Mutating a minibinder against an ECF sigma factor

The target is an RNA polymerase sigma-70 factor of the ECF subfamily, from Thalassotalea.

Target sequence: MEQAKIDLLVIEMQQGSEAAFKEIFDYFQPSLVRFSYKVCCNEQMAKDAVQNSWLKVTKSIGKLKDPRAFKSWLYQMVRWQSIDLVKKAANDPLEFTEQDASSVSQHTGVEEMQSSLLALINLLPEIDRQAIYLFYLEEMKIKEIATILSTPEGTIKSRLNRARNMLKVKIEQLGE

Starting minibinder: MSEEEEERDEKIWRLFILARRLEDLQFDLRQTDYYPQDSEEKRREVEALRRELREKEEAVREEMRRL

Predicted starting complex, target first:
Amino acid sequence: MEQAKIDLLVIEMQQGSEAAFKEIFDYFQPSLVRFSYKVCCNEQMAKDAVQNSWLKVTKSIGKLKDPRAFKSWLYQMVRWQSIDLVKKAANDPLEFTEQDASSVSQHTGVEEMQSSLLALINLLPEIDRQAIYLFYLEEMKIKEIATILSTPEGTIKSRLNRARNMLKVKIEQLGE
Amino acid sequence: MSEEEEERDEKIWRLFILARRLEDLQFDLRQTDYYPQDSEEKRREVEALRRELREKEEAVREEMRRL
Repeated sequence: MEQAKIDLLVIEMQQGSEAAFKEIFDYFQPSLVRFSYKVCCNEQMAKDAVQNSWLKVTKSIGKLKDPRAFKSWLYQMVRWQSIDLVKKAANDPLEFTEQDASSVSQHTGVEEMQSSLLALINLLPEIDRQAIYLFYLEEMKIKEIATILSTPEGTIKSRLNRARNMLKVKIEQLGE
Repeated sequence: MSEEEEERDEKIWRLFILARRLEDLQFDLRQTDYYPQDSEEKRREVEALRRELREKEEAVREEMRRL
């Protein structure tokens, strides 16, 4: 049911409805910022990438032939904008002030475990990290992930299996 | 792979997923800290996030104890 409402709102948004745009925006905005943060590791950059993505989506939504593809198309745009901003930051050394906002750490056992897990995730190829997040945290279908990452479905399946097994081995080693 | 190894692998994987969900909740809560909590609707949202955060932190601790 919720998917059917999303599809209807996308059709209304294609017809110029500002009310439909607001509902779609409110629904997706939090998850898009989280996803962008996983790509660029900087909160302000993530917000900027998502904002840029909305601007492009509203200009091109009339070209979207199948409303059911909206979610994967939107995430794909966010990924592209996030990567572009990371590249721009790397090419401007005077603007290397990004990073997450955890400048003062109050370490608990949970926070230490989270930091260790983040270090392990960063050993994965970027596509694998993003596939893991989209599949297990966003609970997306393989077909949607394949679209978002511009990667064949079979490759997504094999990468997910390999990355999960590698992470489990590494996490077990941390507990030793 | 034995049934015992599969069960252990699933526990490790649940811990990993719980830790990642916890990161997303912490991220969401940080987004609310940048704005004053002036409306009752916003206050309820923040309280729900804080409650869920505490629940996930305890779930992570519990899974860590089982390993």

All structures and binding effects here are computed, and none has been checked by experiment.

The first step is D9S/I17V, on the binder's first helix. Asp9 forms a salt bridge with the target's Lys168 but lies near its like-charged Glu172, while Ile17 rests on target Tyr136. Predicted binding improves, and this design becomes the parent. Ser9 hydrogen-bonds to Lys168, binder Glu10 takes over the salt bridge, and Val17 only grazes the target. Relief of charge repulsion may help, though this step alone cannot separate the two mutations.

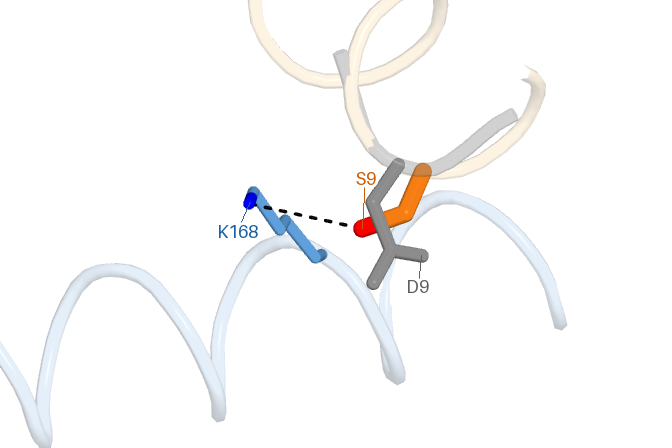
D9S beside target Lys168, with the old side chain in gray, the new one in orange and target residues in blue. Throughout, dashed lines are the polar contacts of just the one model drawn; the description keeps to bonds found in a majority of the models.

Next comes F27Y, further along the same helix, where Phe27 lies against target Val33, Arg34, Tyr37 and Glu43. The modelled interface deteriorates sharply. Tyrosine keeps only Val33 and Arg34, suggesting that the site has little room for an added hydroxyl.

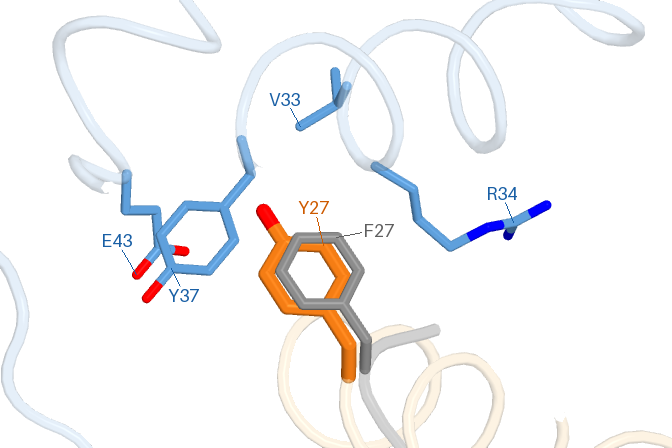
F27Y with target Val33, Arg34, Tyr37 and Glu43.

D24E lengthens an aspartate that pairs with the target's Arg34 and Lys38 and hydrogen-bonds to its Tyr133. The predicted effect is negative. Glutamate holds on to Arg34 and Tyr133, but loses Lys38 and comes near target Glu138. The extra carbon probably carries the charge past its best position.

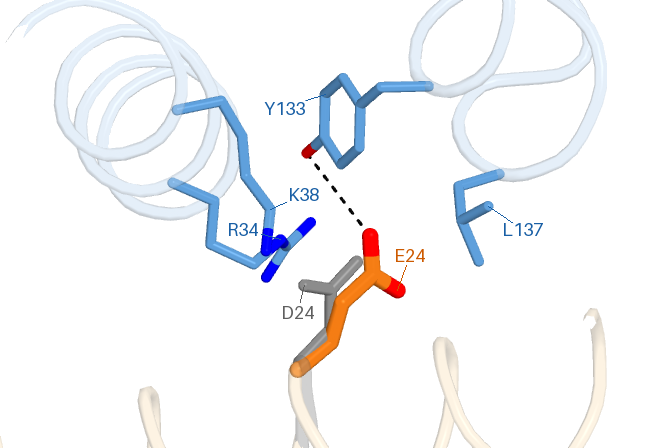
D24E with target Arg34, Lys38, Tyr133 and Leu137.

A19N/D24S changes the same aspartate along with Ala19, which brushes target Gln114 and Leu117. The pair underperforms in silico. Asn19 finds no lasting partner, and Ser24 makes neither the salt bridges nor the hydrogen bond. Losing that network is a plausible cause, but Asn19 may contribute.

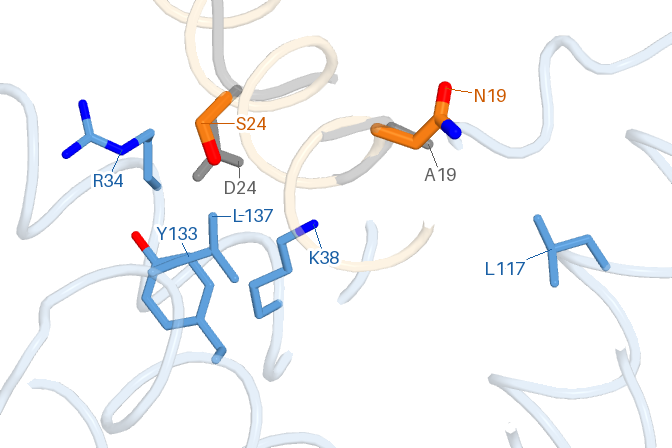
A19N/D24S with target Arg34, Lys38, Leu117, Tyr133 and Leu137.

V17I restores the original residue where valine skims the target's Tyr136 and Leu137. Predicted binding is essentially unchanged, and the parent keeps valine. Isoleucine regains fuller contact with Tyr136 to no evident benefit, which points to D9S as the source of the first step's gain.

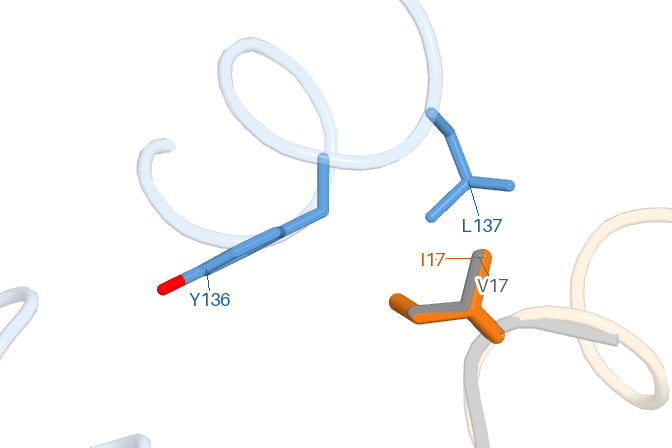
V17I with target Tyr136 and Leu137.

D28G removes a side chain that forms a salt bridge with target Arg34. The predicted effect is neutral, so Asp28 stays. Glycine makes no lasting contact, and small gains and losses appear elsewhere. This bridge seems dispensable, perhaps because binder Asp24 also pairs with Arg34.

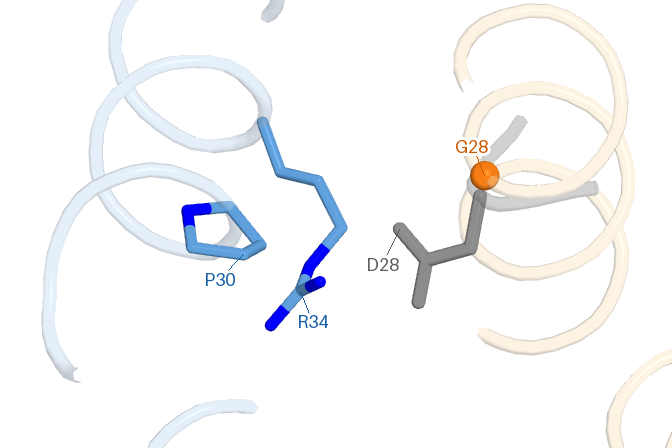
D28G with target Pro30 and Arg34.

R20K swaps one positive residue for another. Arg20 lies on the target's Ile121 and Leu137, close to the like charge of its Lys38. The variant is expected to be a much weaker binder. Lysine trades Ile121 for Leu118 and remains near Lys38, while binder Asp24 loses Tyr133. It apparently keeps the drawback of arginine's charge while fitting the hydrophobic surface less well.

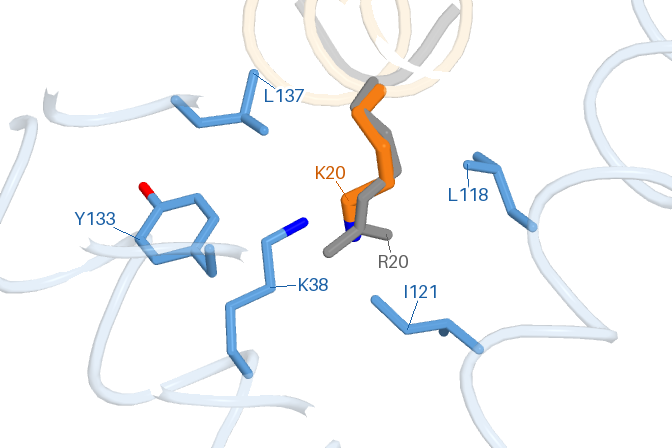
R20K with target Lys38, Leu118, Ile121, Tyr133 and Leu137.

On the binder's second helix, M64W replaces a methionine touching target Gly109 and Met113. Predicted binding is greatly reduced. The tryptophan meets target Glu172 and Gly175 instead, and binder Phe16 loses Leu117 and Ile132. The bulky ring probably cannot fit where methionine did, shifting the binder's pose.

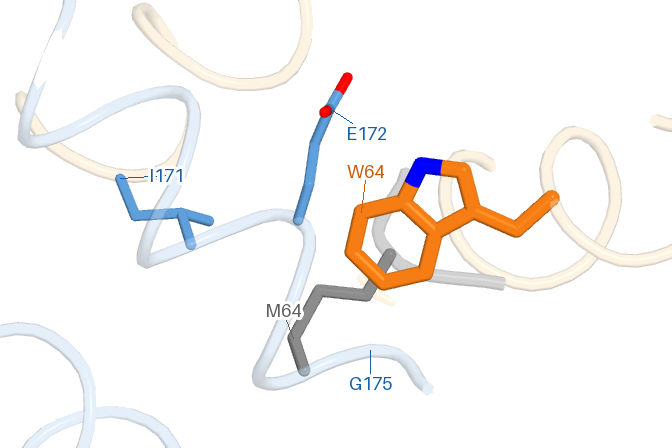
M64W with target Ile171, Glu172 and Gly175, the old binder overlaid on the new pose.

F27S puts a small polar residue in place of the ring lying against target Val33, Arg34, Tyr37 and Glu43. The predicted effect is strongly negative. The binder can no longer be placed reliably on the target, which suggests that the ring is a major anchor.

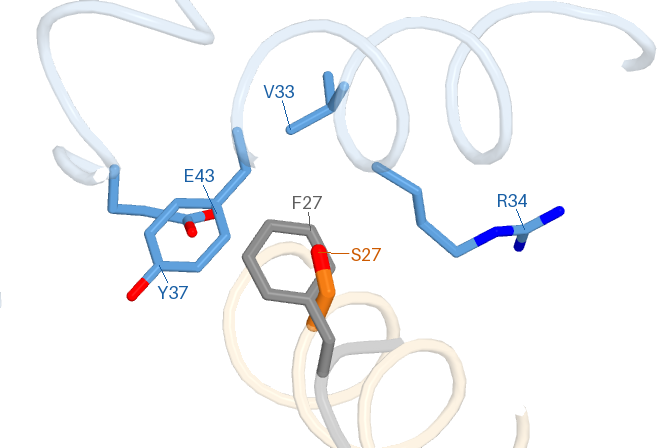
F27S with target Val33, Arg34, Tyr37 and Glu43.

R8F/Q26M makes two polar positions hydrophobic. Arg8 has a salt bridge to target Glu172, and Gln26 a hydrogen bond to target Gln114. This design underperforms badly in silico. Its binding mode is too uncertain to read contacts from. Neither new side chain could reproduce the old polar interaction, but the blame cannot be divided between them.

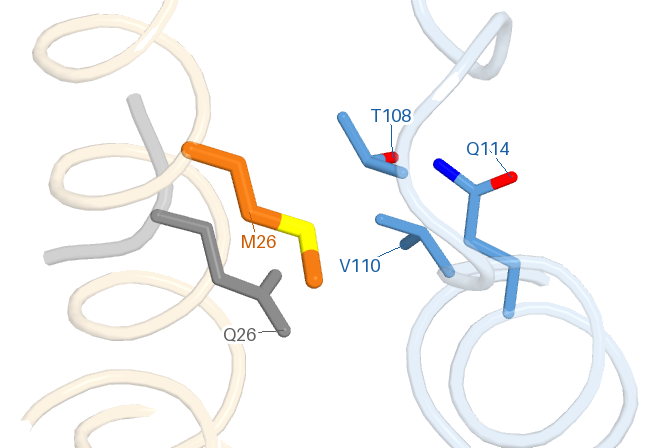
Q26M with target Thr108, Val110 and Gln114.

In I12F/L22I, the outgoing Ile12 touches the target's Lys168, Ile171 and Glu172, and Leu22 touches its Gln114. The modelled interface deteriorates markedly. Phe12 retains only Ile171, Ile22 still reaches Gln114, and binder Ser9 loses its hydrogen bond to Lys168. The larger ring may be disruptive, although neither mutation is tested alone.

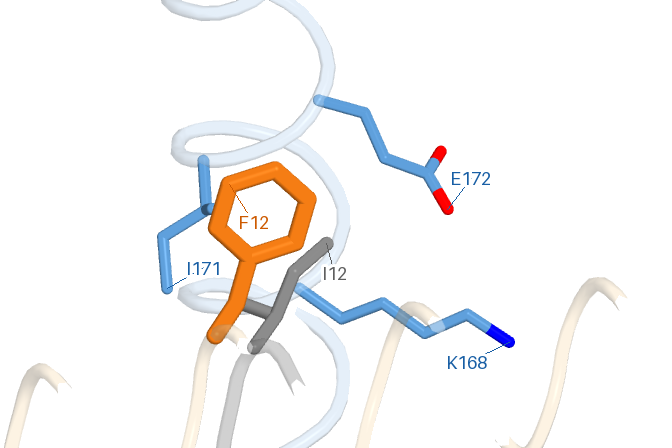
I12F with target Lys168, Ile171 and Glu172.

R21K alters an arginine that hydrogen-bonds to the target backbone at Tyr136 and Leu137, leans on Leu137 and pairs with Glu139. The result is expected to be a stronger binder and becomes the parent. Lysine keeps the Leu137 contact and the salt bridge but gives up the backbone bonds, while binder Ala19 gains a backbone hydrogen bond to target Gln114. These contacts do not clearly explain the gain.

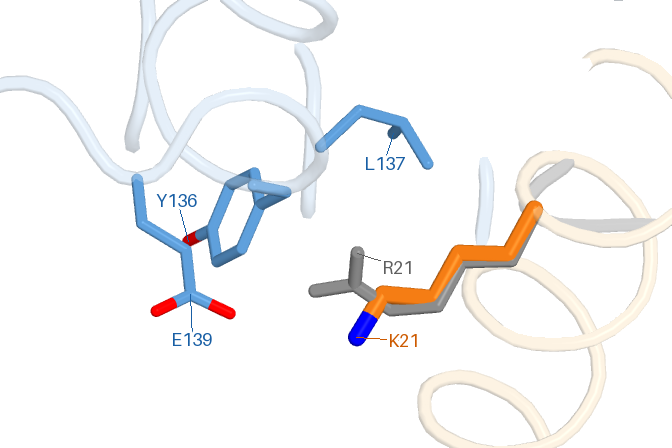
R21K with target Tyr136, Leu137 and Glu139.

R20L returns to the arginine lying on target Ile121 and Leu137, near Lys38. It outperforms the parent in silico and is carried forward. Leucine keeps both hydrophobic contacts, adds target Leu118 and brings no charge near Lys38. Together with the lysine result, this suggests that the patch prefers a nonpolar side chain to a positive one.

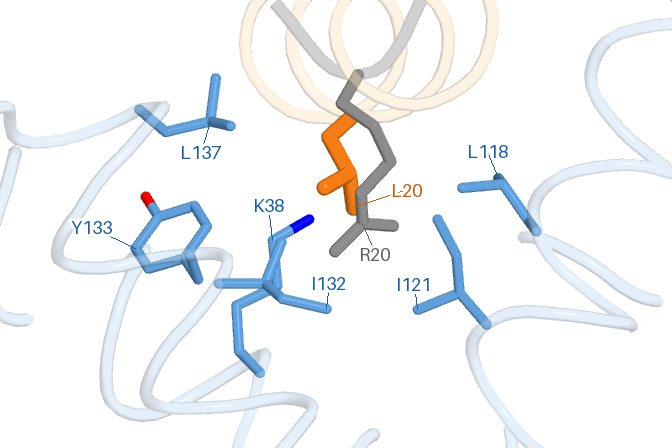
R20L with target Lys38, Leu118, Ile121, Ile132, Tyr133 and Leu137.

F27Y/D28E changes Phe27, still in its four-residue site on the target, and Asp28, paired with target Arg34. Predicted binding falls steeply. Tyr27 keeps Val33, Arg34 and Tyr37 but misses Glu43, and Glu28 preserves the salt bridge. Since F27Y alone did similar harm earlier, tyrosine is the likelier cause.

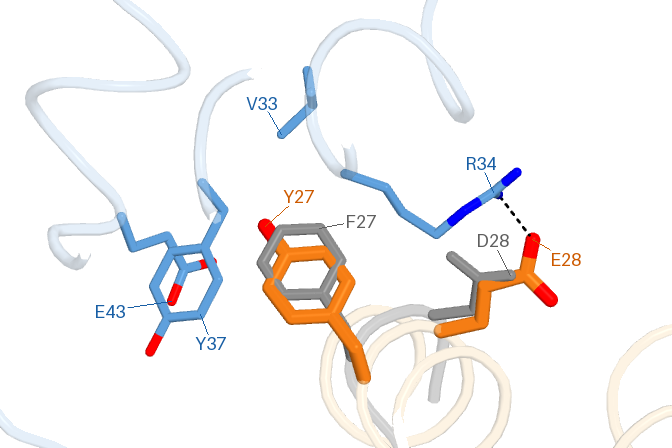
F27Y/D28E with target Val33, Arg34, Tyr37 and Glu43.

E23R/F27T replaces that phenylalanine again and reverses the charge of Glu23, which pairs with the target's Lys38 and touches its Leu118. A much weaker binder is expected. Arg23 hydrogen-bonds to target Tyr133 but cannot form the salt bridge, and Thr27 reaches only Arg34. The lost ring fits the earlier results at this position, though a positive charge beside Lys38 could also hurt.

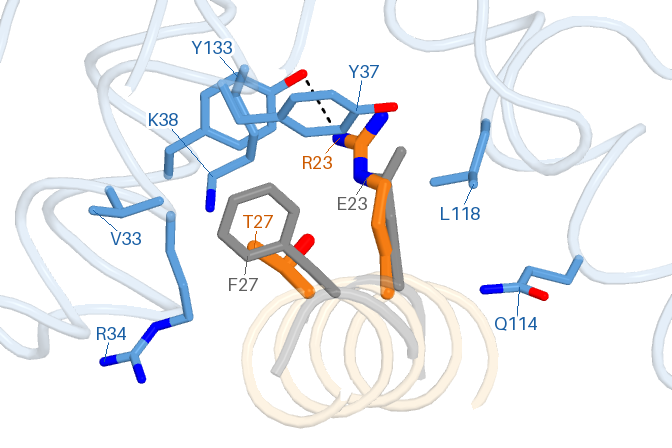
E23R/F27T with target Val33, Arg34, Tyr37, Lys38, Gln114, Leu118 and Tyr133.

W13Q/F16Q exchanges two aromatic residues for glutamine. Trp13 covers target Ile132, Tyr136, Arg164 and Leu167, while Phe16 sits among Leu117, Leu120, Ile121, Leu167 and Ile171. The modelled interface deteriorates severely. Gln13 keeps only Tyr136, now with a hydrogen bond, and Gln16 only Ile121 and Leu167. Polar amides presumably cover this largely hydrophobic surface poorly, though each ring's share is unknown.

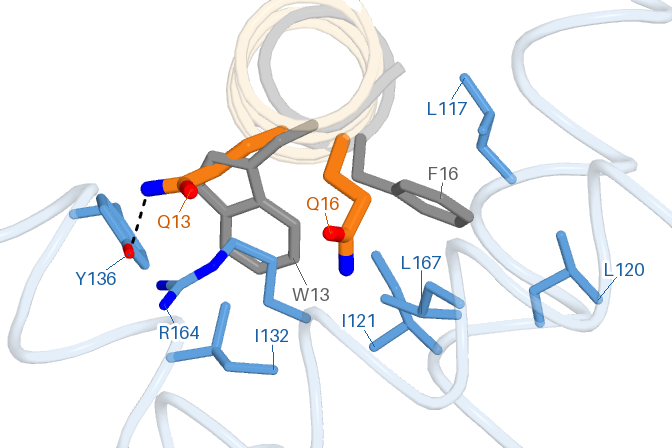
W13Q/F16Q with target Leu117, Leu120, Ile121, Ile132, Tyr136, Arg164 and Leu167.

L15T shortens a leucine resting on target Met113. Predicted binding is sharply reduced. Threonine loses Met113 and merely brushes Leu117, and the binder's Phe16 and Ala19 also shed contacts. A short, polar, branched residue probably lacks the reach to complete this packing, and it is less suited to a helix.

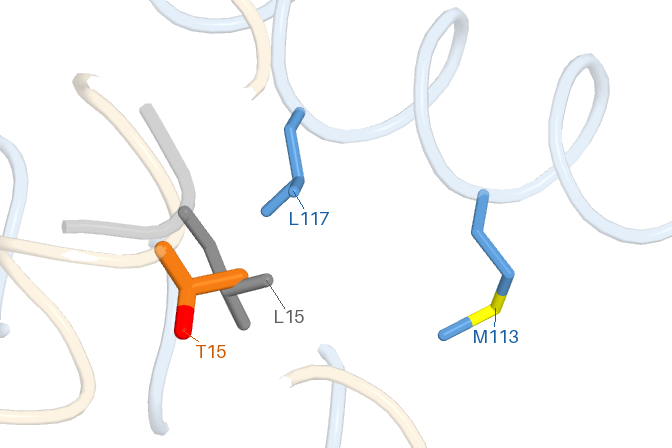
L15T with target Met113 and Leu117.

The best design overall carries D9S/I17V/R20L/R21K. It has a confidently modelled interface and is expected to be a much stronger binder than the starting design.

Final minibinder: MSEEEEERSEKIWRLFVLALKLEDLQFDLRQTDYYPQDSEEKRREVEALRRELREKEEAVREEMRRL

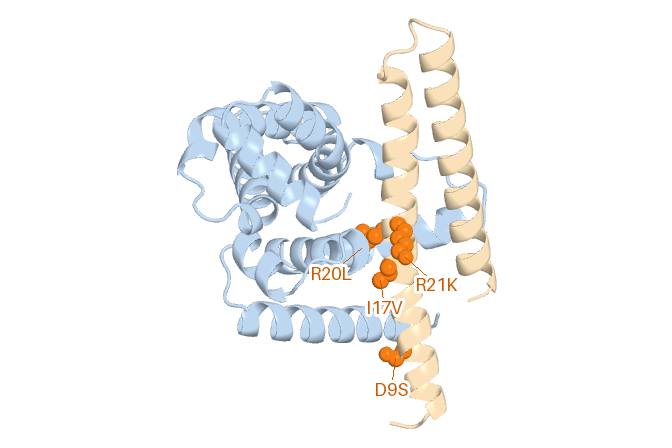
The final complex, with the target in pale blue, the binder in pale orange and the side chains that differ from the start as orange spheres.

For this target, the predictions favor a binder whose first helix presents a run of hydrophobic side chains: aromatic rings at 13 and 16, taken as a pair, leucine at 15 against target Met113, and leucine at 20 against target Leu118, Ile121 and Leu137. Position 27 calls for phenylalanine, as every design with tyrosine, serine or threonine there fares far worse. On the second helix, flexible methionine is preferred to tryptophan at 64.

Among the binder's polar positions, the models favor a short acid at 24 for the target's Arg34, Lys38 and Tyr133, lysine over arginine at 21, and probably serine over aspartate at 9. Position 17 accepts valine or isoleucine, and 28 can lose its salt bridge. The predictions argue against a positive charge at 20 and against small or polar replacements for the hydrophobic anchors. On the weaker evidence of paired mutations, they also discourage added bulk at 12, charge reversal at 23 and making both 8 and 26 hydrophobic.